# Fitting a minibinder to an ATP synthase alpha subunit domain

How can a small protein cover oily helical side chains while also satisfying the acidic groups and exposed backbone beside them? That is the problem posed by this site on an ATP synthase alpha subunit C-terminal domain-containing protein from leotiomyceta. Every structure and every shift in binding described here comes from computation, not experiment.

Target sequence: MAVSDMVPLIFAGVNGLLDTIPVNKILSWEADLLAHLKSSHPEIQQTIEKEGQVSKETEAKLKETIVAFNKSFSA

Starting binder, 83 residues: MKEISYDDLLEKLFEMVKRVLGLEDDEKLEKIARKLRSEKKKEGSVDRPTLMSIFSDLVELVAKKDPTRAEKFEYIFKRIMES

A model of the two together, with the target as the first chain:
């Protein structure tokens, strides 16, 4: 697993963005989120890799993206 | 093309996590950051025992701040270590 794949996962965990995701669905949530980022929001991970950091702007975008994704994932 | 070492990104991820958790002055986290820099200098990557130590400490810090959140973060930690 690349560090750029770890960033969204760790970010979600420490920010409480998994509060609506059942524990038994976290593995499928992980796979689906990473696929969603790569297909629909590739700029997020590309920016993280290019800059070698998670800027406050990228954090805000990532939070927004995960919150929206979680709504459709968990319904 | 600029080459970004995974350890550089991991260090920056760790700094972001400290800011999110409000632990920027935590000595335990600073000790881990020094170890990460040392491994990066020697190998260009963090060895698995160091990575396990870093993520184990993150789970502990999340549990200290928010135990409910820590349970779900522990599943993420397990996935990272298994991949």
């Amino acid at each position: 697993m690349a560090v750029s794949d770890m960033v969204p996962l760790i970010f979600a965990g420490v920010n409480g963005l998994l509060d609506t995701i059942p524990v038994n669905k976290i593995l499928s949530w992980e796979a689906d989120l990473l696929a969603h980022l790569k297909s629909s929001h590739p700029e997020i991970q590309q920016t993280i890799e290019k800059e070698g950091q998670v800027s406050k702007e990228t954090e805000a975008k990532l939070k927004e993206t995960i919150v929206a994704f979680n709504k459709s994932f968990s319904a | 093309m600029k080459e970004i070492s995974y350890d550089d990104l991991l260090e920056k991820l760790f700094e972001m996590v400290k800011r999110v958790l409000g632990l920027e002055d935590d000595e335990k986290l600073e000790k881990i950051a020094r170890k990460l820099r040392s491994e990066k200098k020697k190998e260009g990557s963090v060895d698995r025992p160091t990575l396990m130590s870093i993520f184990s400490d993150l789970v502990e810090l999340v549990a200290k701040k928010d135990p409910t959140r820590a349970e779900k973060f522990e599943y993420i930690f397990k996935r990272i270590m298994e991949s």

Each step alters the parent sequence, meaning the best design so far, and is judged against it.

## Step 1

Problem: Binder R69, in helix 4, lies against target G13, V14 and G16 and hydrogen-bonds to the V14 backbone. What does R69T do?

Solution: Predicted affinity falls, and the parent sequence stays. No reliable pose emerges, but the shorter threonine may be unable to reach that backbone.

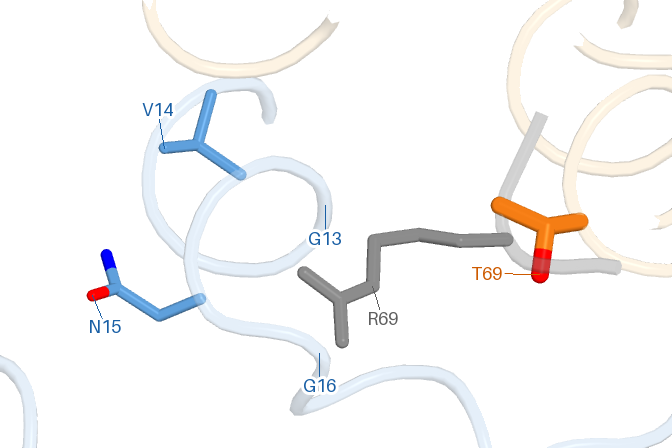
R69T beside target G13, V14, N15 and G16, with the old side chain gray, the new one orange and the target's residues blue. Only one of the repeated predictions is pictured each time, with dashes for its possible hydrogen bonds; the text follows the consensus of the predictions, so the two can differ.

## Step 2

Problem: Binder L9 touches target V3, S4, I48 and G52, while binder V20, F73 and I80 together cover target M1, M6, I10, G13 and V14. How do L9I, V20I, F73S and I80F fare together?

Solution: The set is predicted to be damaging and is dropped. The pose is uncertain. Serine plausibly leaves a gap where the ring was, though any of the four could be responsible.

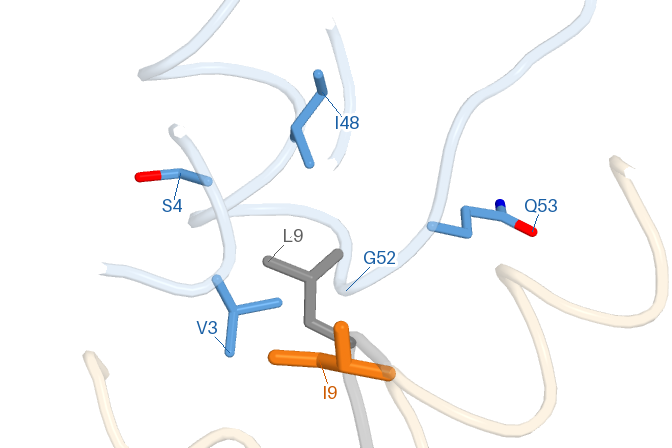
L9I near target V3, S4, I48, G52 and Q53.

## Step 3

Problem: Binder D8 grazes target G52, binder L10 touches target V3, binder R19 pairs with target E59, and binder F73 covers target I10, G13 and V14. What follows from D8E, L10M, R19K and F73K?

Solution: Predicted affinity falls sharply, so none is kept. There is no dependable pose. Burying lysine's charge against nonpolar surface is a likely cost, although it is not tested alone.

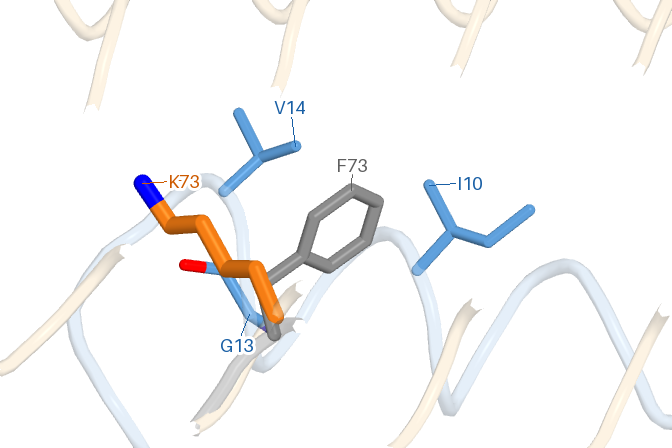
F73K with target I10, G13 and V14.

## Step 4

Problem: Binder M16 touches target F11 and E59, and binder K72 hydrogen-bonds to the backbone of target L18, D19 and I21. Binder R79 forms a salt bridge with target E30, and binder S83 meets target M1. What happens with M16W, K72V, R79Y and S83Y?

Solution: The changes are predicted to be tolerated, with no clear gain, and the parent sequence stands. In a shifted pose, binder W16 adds target I10, V14 and V54 and a hydrogen bond to E59. Binder Y79 hydrogen-bonds to target E30, binder V72 touches only target L18, and binder Y83 has no steady partner. New packing may offset the lost polar contacts.

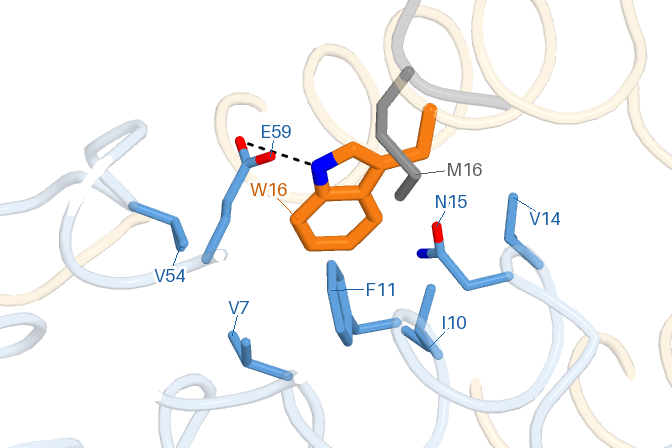
M16W among target I10, F11, V14, V54 and E59, with the old binder laid onto the new pose.

## Step 5

Problem: Binder S5, in a loop, has no steady target contact, and binder L13, in helix 1, rests on target V7. What is the effect of S5N with L13T?

Solution: Predicted affinity rises, and this becomes the parent sequence. Binder T13 touches target V7 and I10, while binder N5 brushes target V3. Binder L9 gains target M6 and I10, though binder Y6 loses its contacts. The smaller threonine may let helix 1 settle differently, but the two changes share the credit.

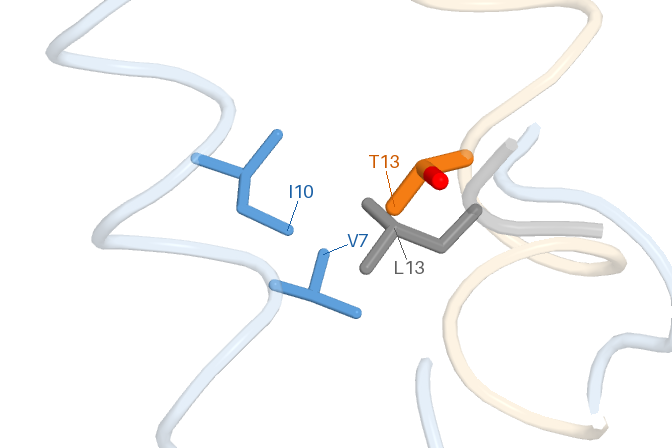
L13T against target V7 and I10.

## Step 6

Problem: Binder L9 now touches target V3, M6 and I10, and binder E11 skims target G52 and Q53. Binder K12 lies along target V3, V7, I48 and E49, hydrogen-bonding to the backbone of I48 and E51. Binder F73 still covers target I10, G13 and V14. What do L9F, E11Y, K12N and F73W bring?

Solution: Together they are predicted to be damaging and are discarded. Binder F9 touches target V3 and V7, binder N12 only target Q53, and binder Y11 nothing steadily. Binder W73 keeps its partners and adds a hydrogen bond to the target G13 backbone. Losses along helix 1 may outweigh that addition.

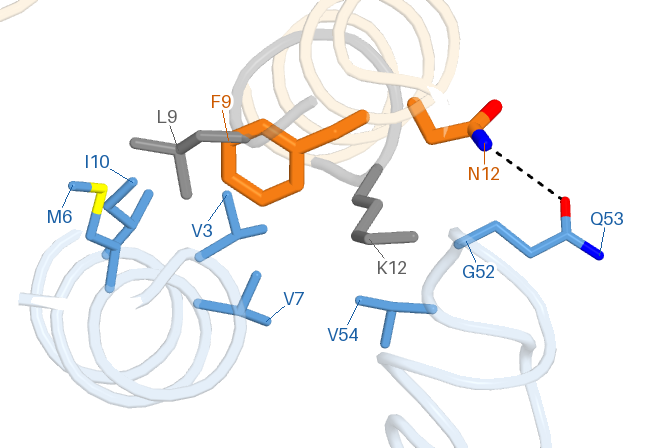
K12N and L9F near target V3, M6, V7, I10 and Q53.

## Step 7

Problem: Binder L9 sits on target V3, M6 and I10, and binder I76 on target L9 and L18. How does the binder respond to L9I and I76Q?

Solution: Predicted affinity falls, and the pair is rejected. No trustworthy pose is available. Glutamine's amide may suit two leucines poorly, and isoleucine's different branching could also matter.

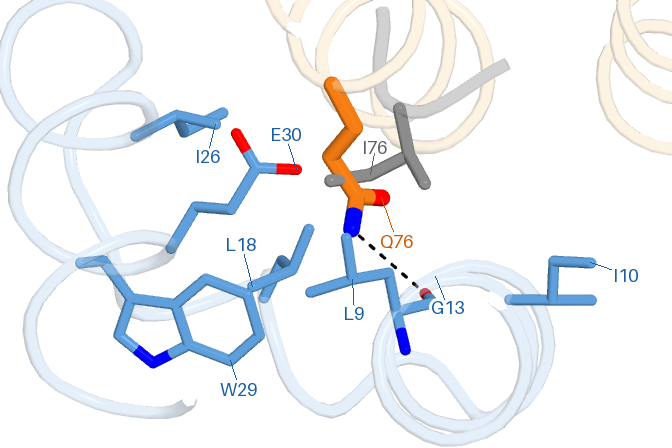
I76Q amid target L9, I10, L18, I26 and W29.

## Step 8

Problem: The ring of binder F73 lies over target I10, G13 and V14. What does F73H do alone?

Solution: This change is predicted to be severely damaging, so phenylalanine stays. The pose is unresolved. Glycine's lack of a side chain probably leaves a hollow that suits a broad nonpolar ring better than the smaller, polar histidine.

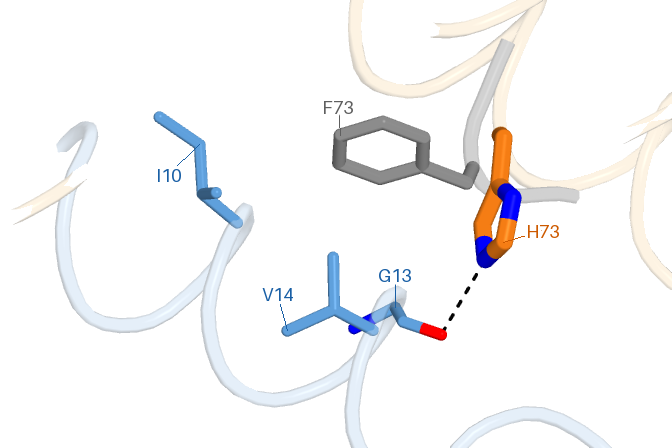
F73H over target I10, G13 and V14.

## Step 9

Problem: Binder R19 pairs with target E59, touches K56 and hydrogen-bonds to the V54 backbone. Binder R69 lies along target V14, N15 and G16. What comes of R19Y with R69M?

Solution: Predicted affinity falls steeply, and neither is retained. The complex cannot be placed with confidence. Tyrosine cannot form the salt bridge, and removing two positive charges may be costly beside this acidic surface.

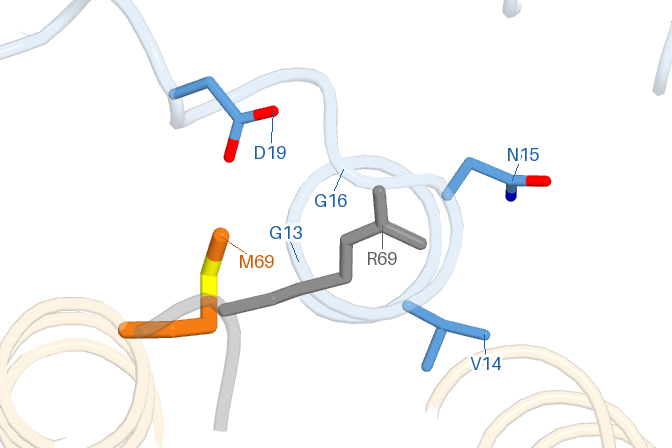
R69M near target V14, N15, G16 and D19.

## Step 10

Problem: Binder V20 touches target V14 and N15, while binder R79 touches target L27 and pairs with E30. How do V20Y and R79K perform?

Solution: The pair is predicted to be damaging, leaving the parent sequence in place. Without a reliable pose, the cause is open. Lysine preserves the charge, so crowding by tyrosine is one reasonable suspect.

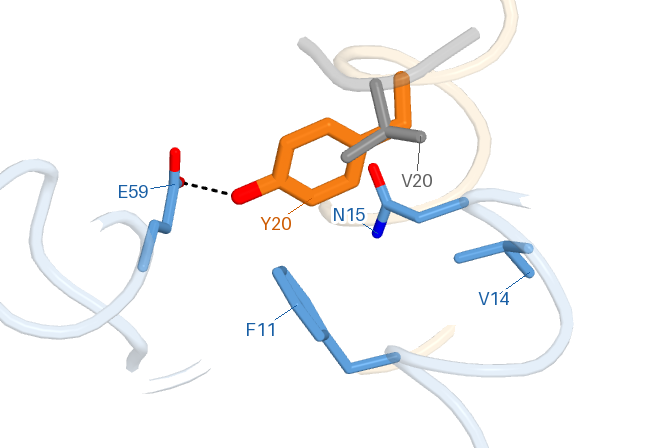
V20Y beside target F11, V14, N15 and E59.

## Step 11

Problem: Binder E3 has no steady partner, and binder K12 reaches target V3, V7, I48, E49 and E51. Binder R69 touches target V14, N15 and G16, and binder I80 meets target M6 and I10. What results from E3P, K12I, R69T and I80V?

Solution: The combination is predicted to be advantageous, and all four carry forward. Binder T69 touches target G16 and hydrogen-bonds to D19, while binder V80 contacts target M1, M6, L9 and I10. Binder I12 rests on target V7 and Q53, and binder P3 stays clear. Helix 4 may fit more snugly, but no single change can be credited. R69T lowers predicted affinity in step 1, so its effect may depend on the surrounding sequence.

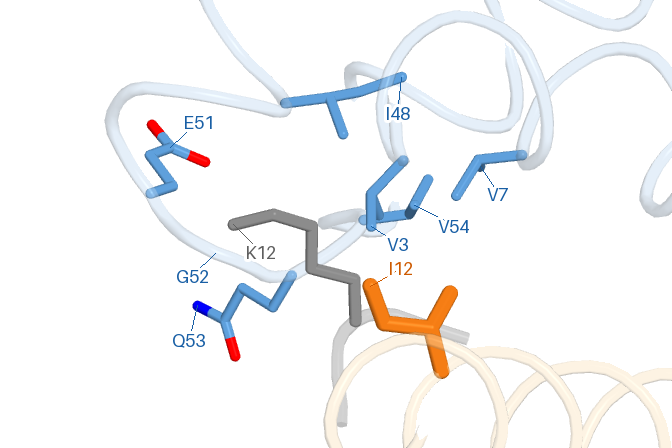
K12I near target V3, V7, I48, E51 and Q53.

## Step 12

Problem: Binder D66, in a loop, sits near the like charge of target D19, and binder S83 grazes target M1. What do D66V and S83N do?

Solution: Predicted affinity falls, and both are set aside. Binder V66 has no steady contact, and binder N83 still only grazes target M1. Binder T68 and T69 lose their contacts with target D19, suggesting that local rearrangement costs more than relieving the repulsion gains.

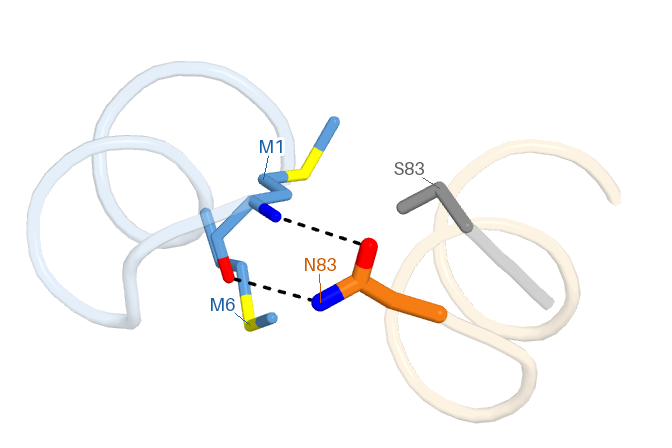
S83N near target M1 and M6.

## Step 13

Problem: Binder M16 rests on target F11. What is the outcome of M16L?

Solution: Predicted affinity holds roughly level, and the parent sequence is unchanged. Leucine also meets target F11, so a similarly sized nonpolar side chain seems to do the same job.

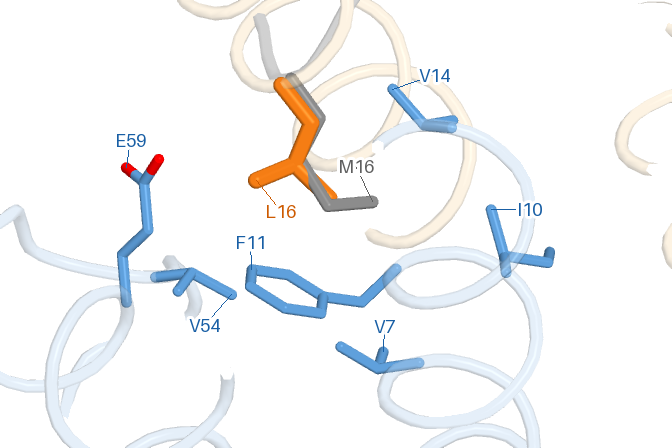
M16L near target V7, I10, F11 and V14.

## Step 14

Problem: Binder N5 only brushes target V3. What does N5K do?

Solution: It is predicted to be tolerated without benefit and is not adopted. Lysine finds no steady partner, consistent with a position at the margin of the interface.

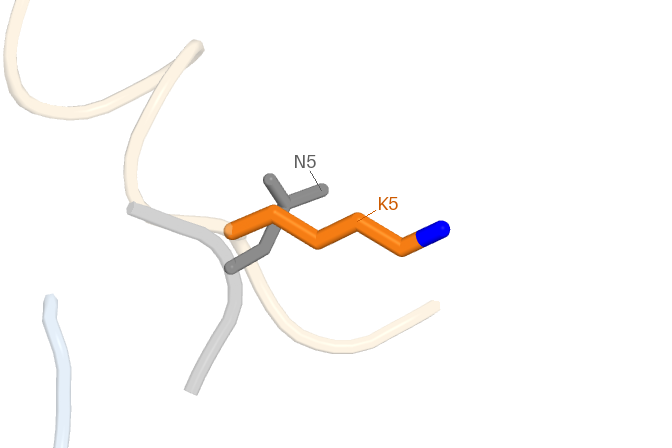
N5K, with no target residue close enough to be drawn.

## Step 15

Problem: Binder V20 sits against target V14. How does V20A fare?

Solution: Predicted affinity barely moves, and valine remains. Alanine makes only glancing contact with target V14 and N15, so the valine's packing probably contributes little.

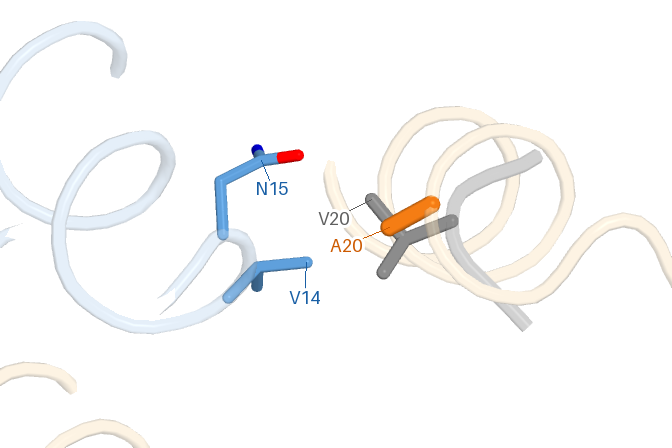
V20A beside target V14 and N15.

## Step 16

Problem: Binder I4, in the N-terminal loop, touches target M6. What follows from I4L?

Solution: The change is predicted to be advantageous and enters the parent sequence. Binder L4 meets target V3, S4 and E49. Binder Y6 regains target V3, and binder M1 reaches target E49. Leucine branches farther from the backbone, which may help the loop lie against the target.

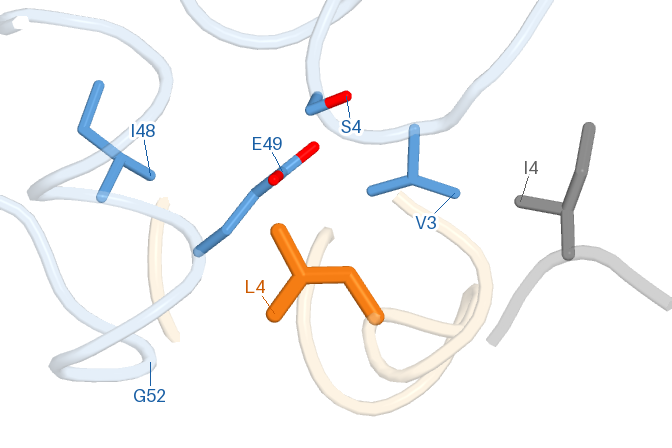
I4L near target V3, S4, I48 and E49, with the old binder laid onto the new pose.

## Step 17

Problem: Binder M1 now leans on target E49. What is the effect of M1S?

Solution: Predicted affinity rises, and serine is kept. It makes no steady target contact, so the contacts do not explain the gain.

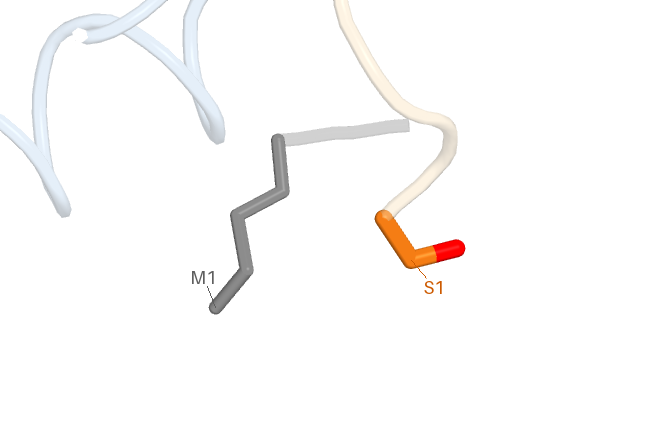
M1S, with the old binder laid onto the new pose and no target residue close enough to be drawn.

## Step 18

Problem: Binder L21 has no steady target contact, and binder T68 touches target D19. What happens with L21F and T68K?

Solution: Predicted affinity falls, so the parent sequence stands. Binder F21 skims target V14, and binder K68 touches target D19 without forming a salt bridge. Binder T69 loses its hydrogen bond to target D19, as in step 12, which may account for the decline.

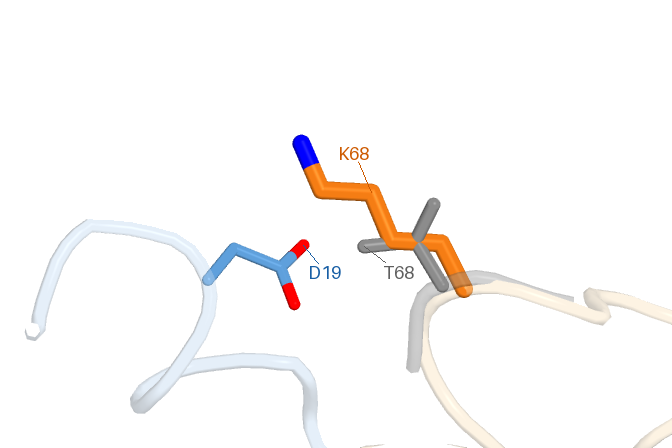
T68K next to target D19.

## What this target wants

The best design comes from step 17 and carries M1S, E3P, I4L, S5N, K12I, L13T, R69T and I80V. Its interface is modelled with confidence, and its predicted affinity is far above that of the starting binder.

Final binder: SKPLNYDDLLEITFEMVKRVLGLEDDEKLEKIARKLRSEKKKEGSVDRPTLMSIFSDLVELVAKKDPTTAEKFEYIFKRVMES

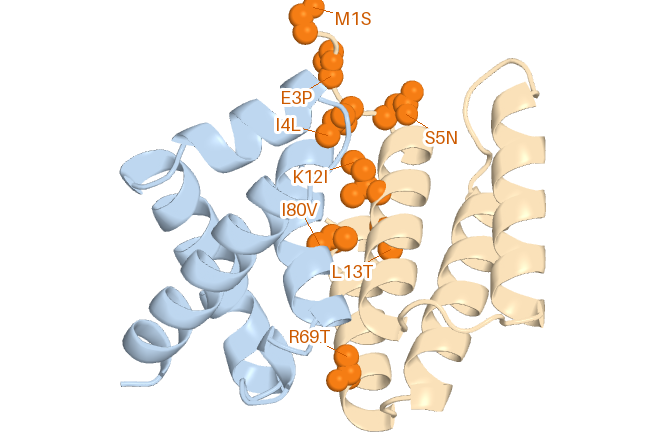
The whole final complex, with the target pale blue, the binder pale orange and side chains that differ from the start as orange spheres.

The predictions favor nonpolar cover for the target helix running from V3 to V14. The clearest preference is for binder F73 over target I10, G13 and V14. Binder L9, I12, T13, I76 and V80 extend the packing with modestly sized side chains, although their individual worth is not isolated. At binder position 4, leucine is favored over isoleucine. Methionine and leucine serve about equally at position 16, as do valine and alanine at 20.

Around the rim, the favored design pairs binder R19 with target E59 and binder R79 with target E30. Binder K72 hydrogen-bonds to the target backbone at L18, D19 and I21, and binder T69 to target D19.

Above all, the predictions argue against a smaller or polar residue at binder position 73. With less certainty, since these changes come in groups, they discourage replacing binder L9 or R19, putting a polar side chain at 76 or a bulky one at 20, and disturbing the contact between binder T69 and target D19.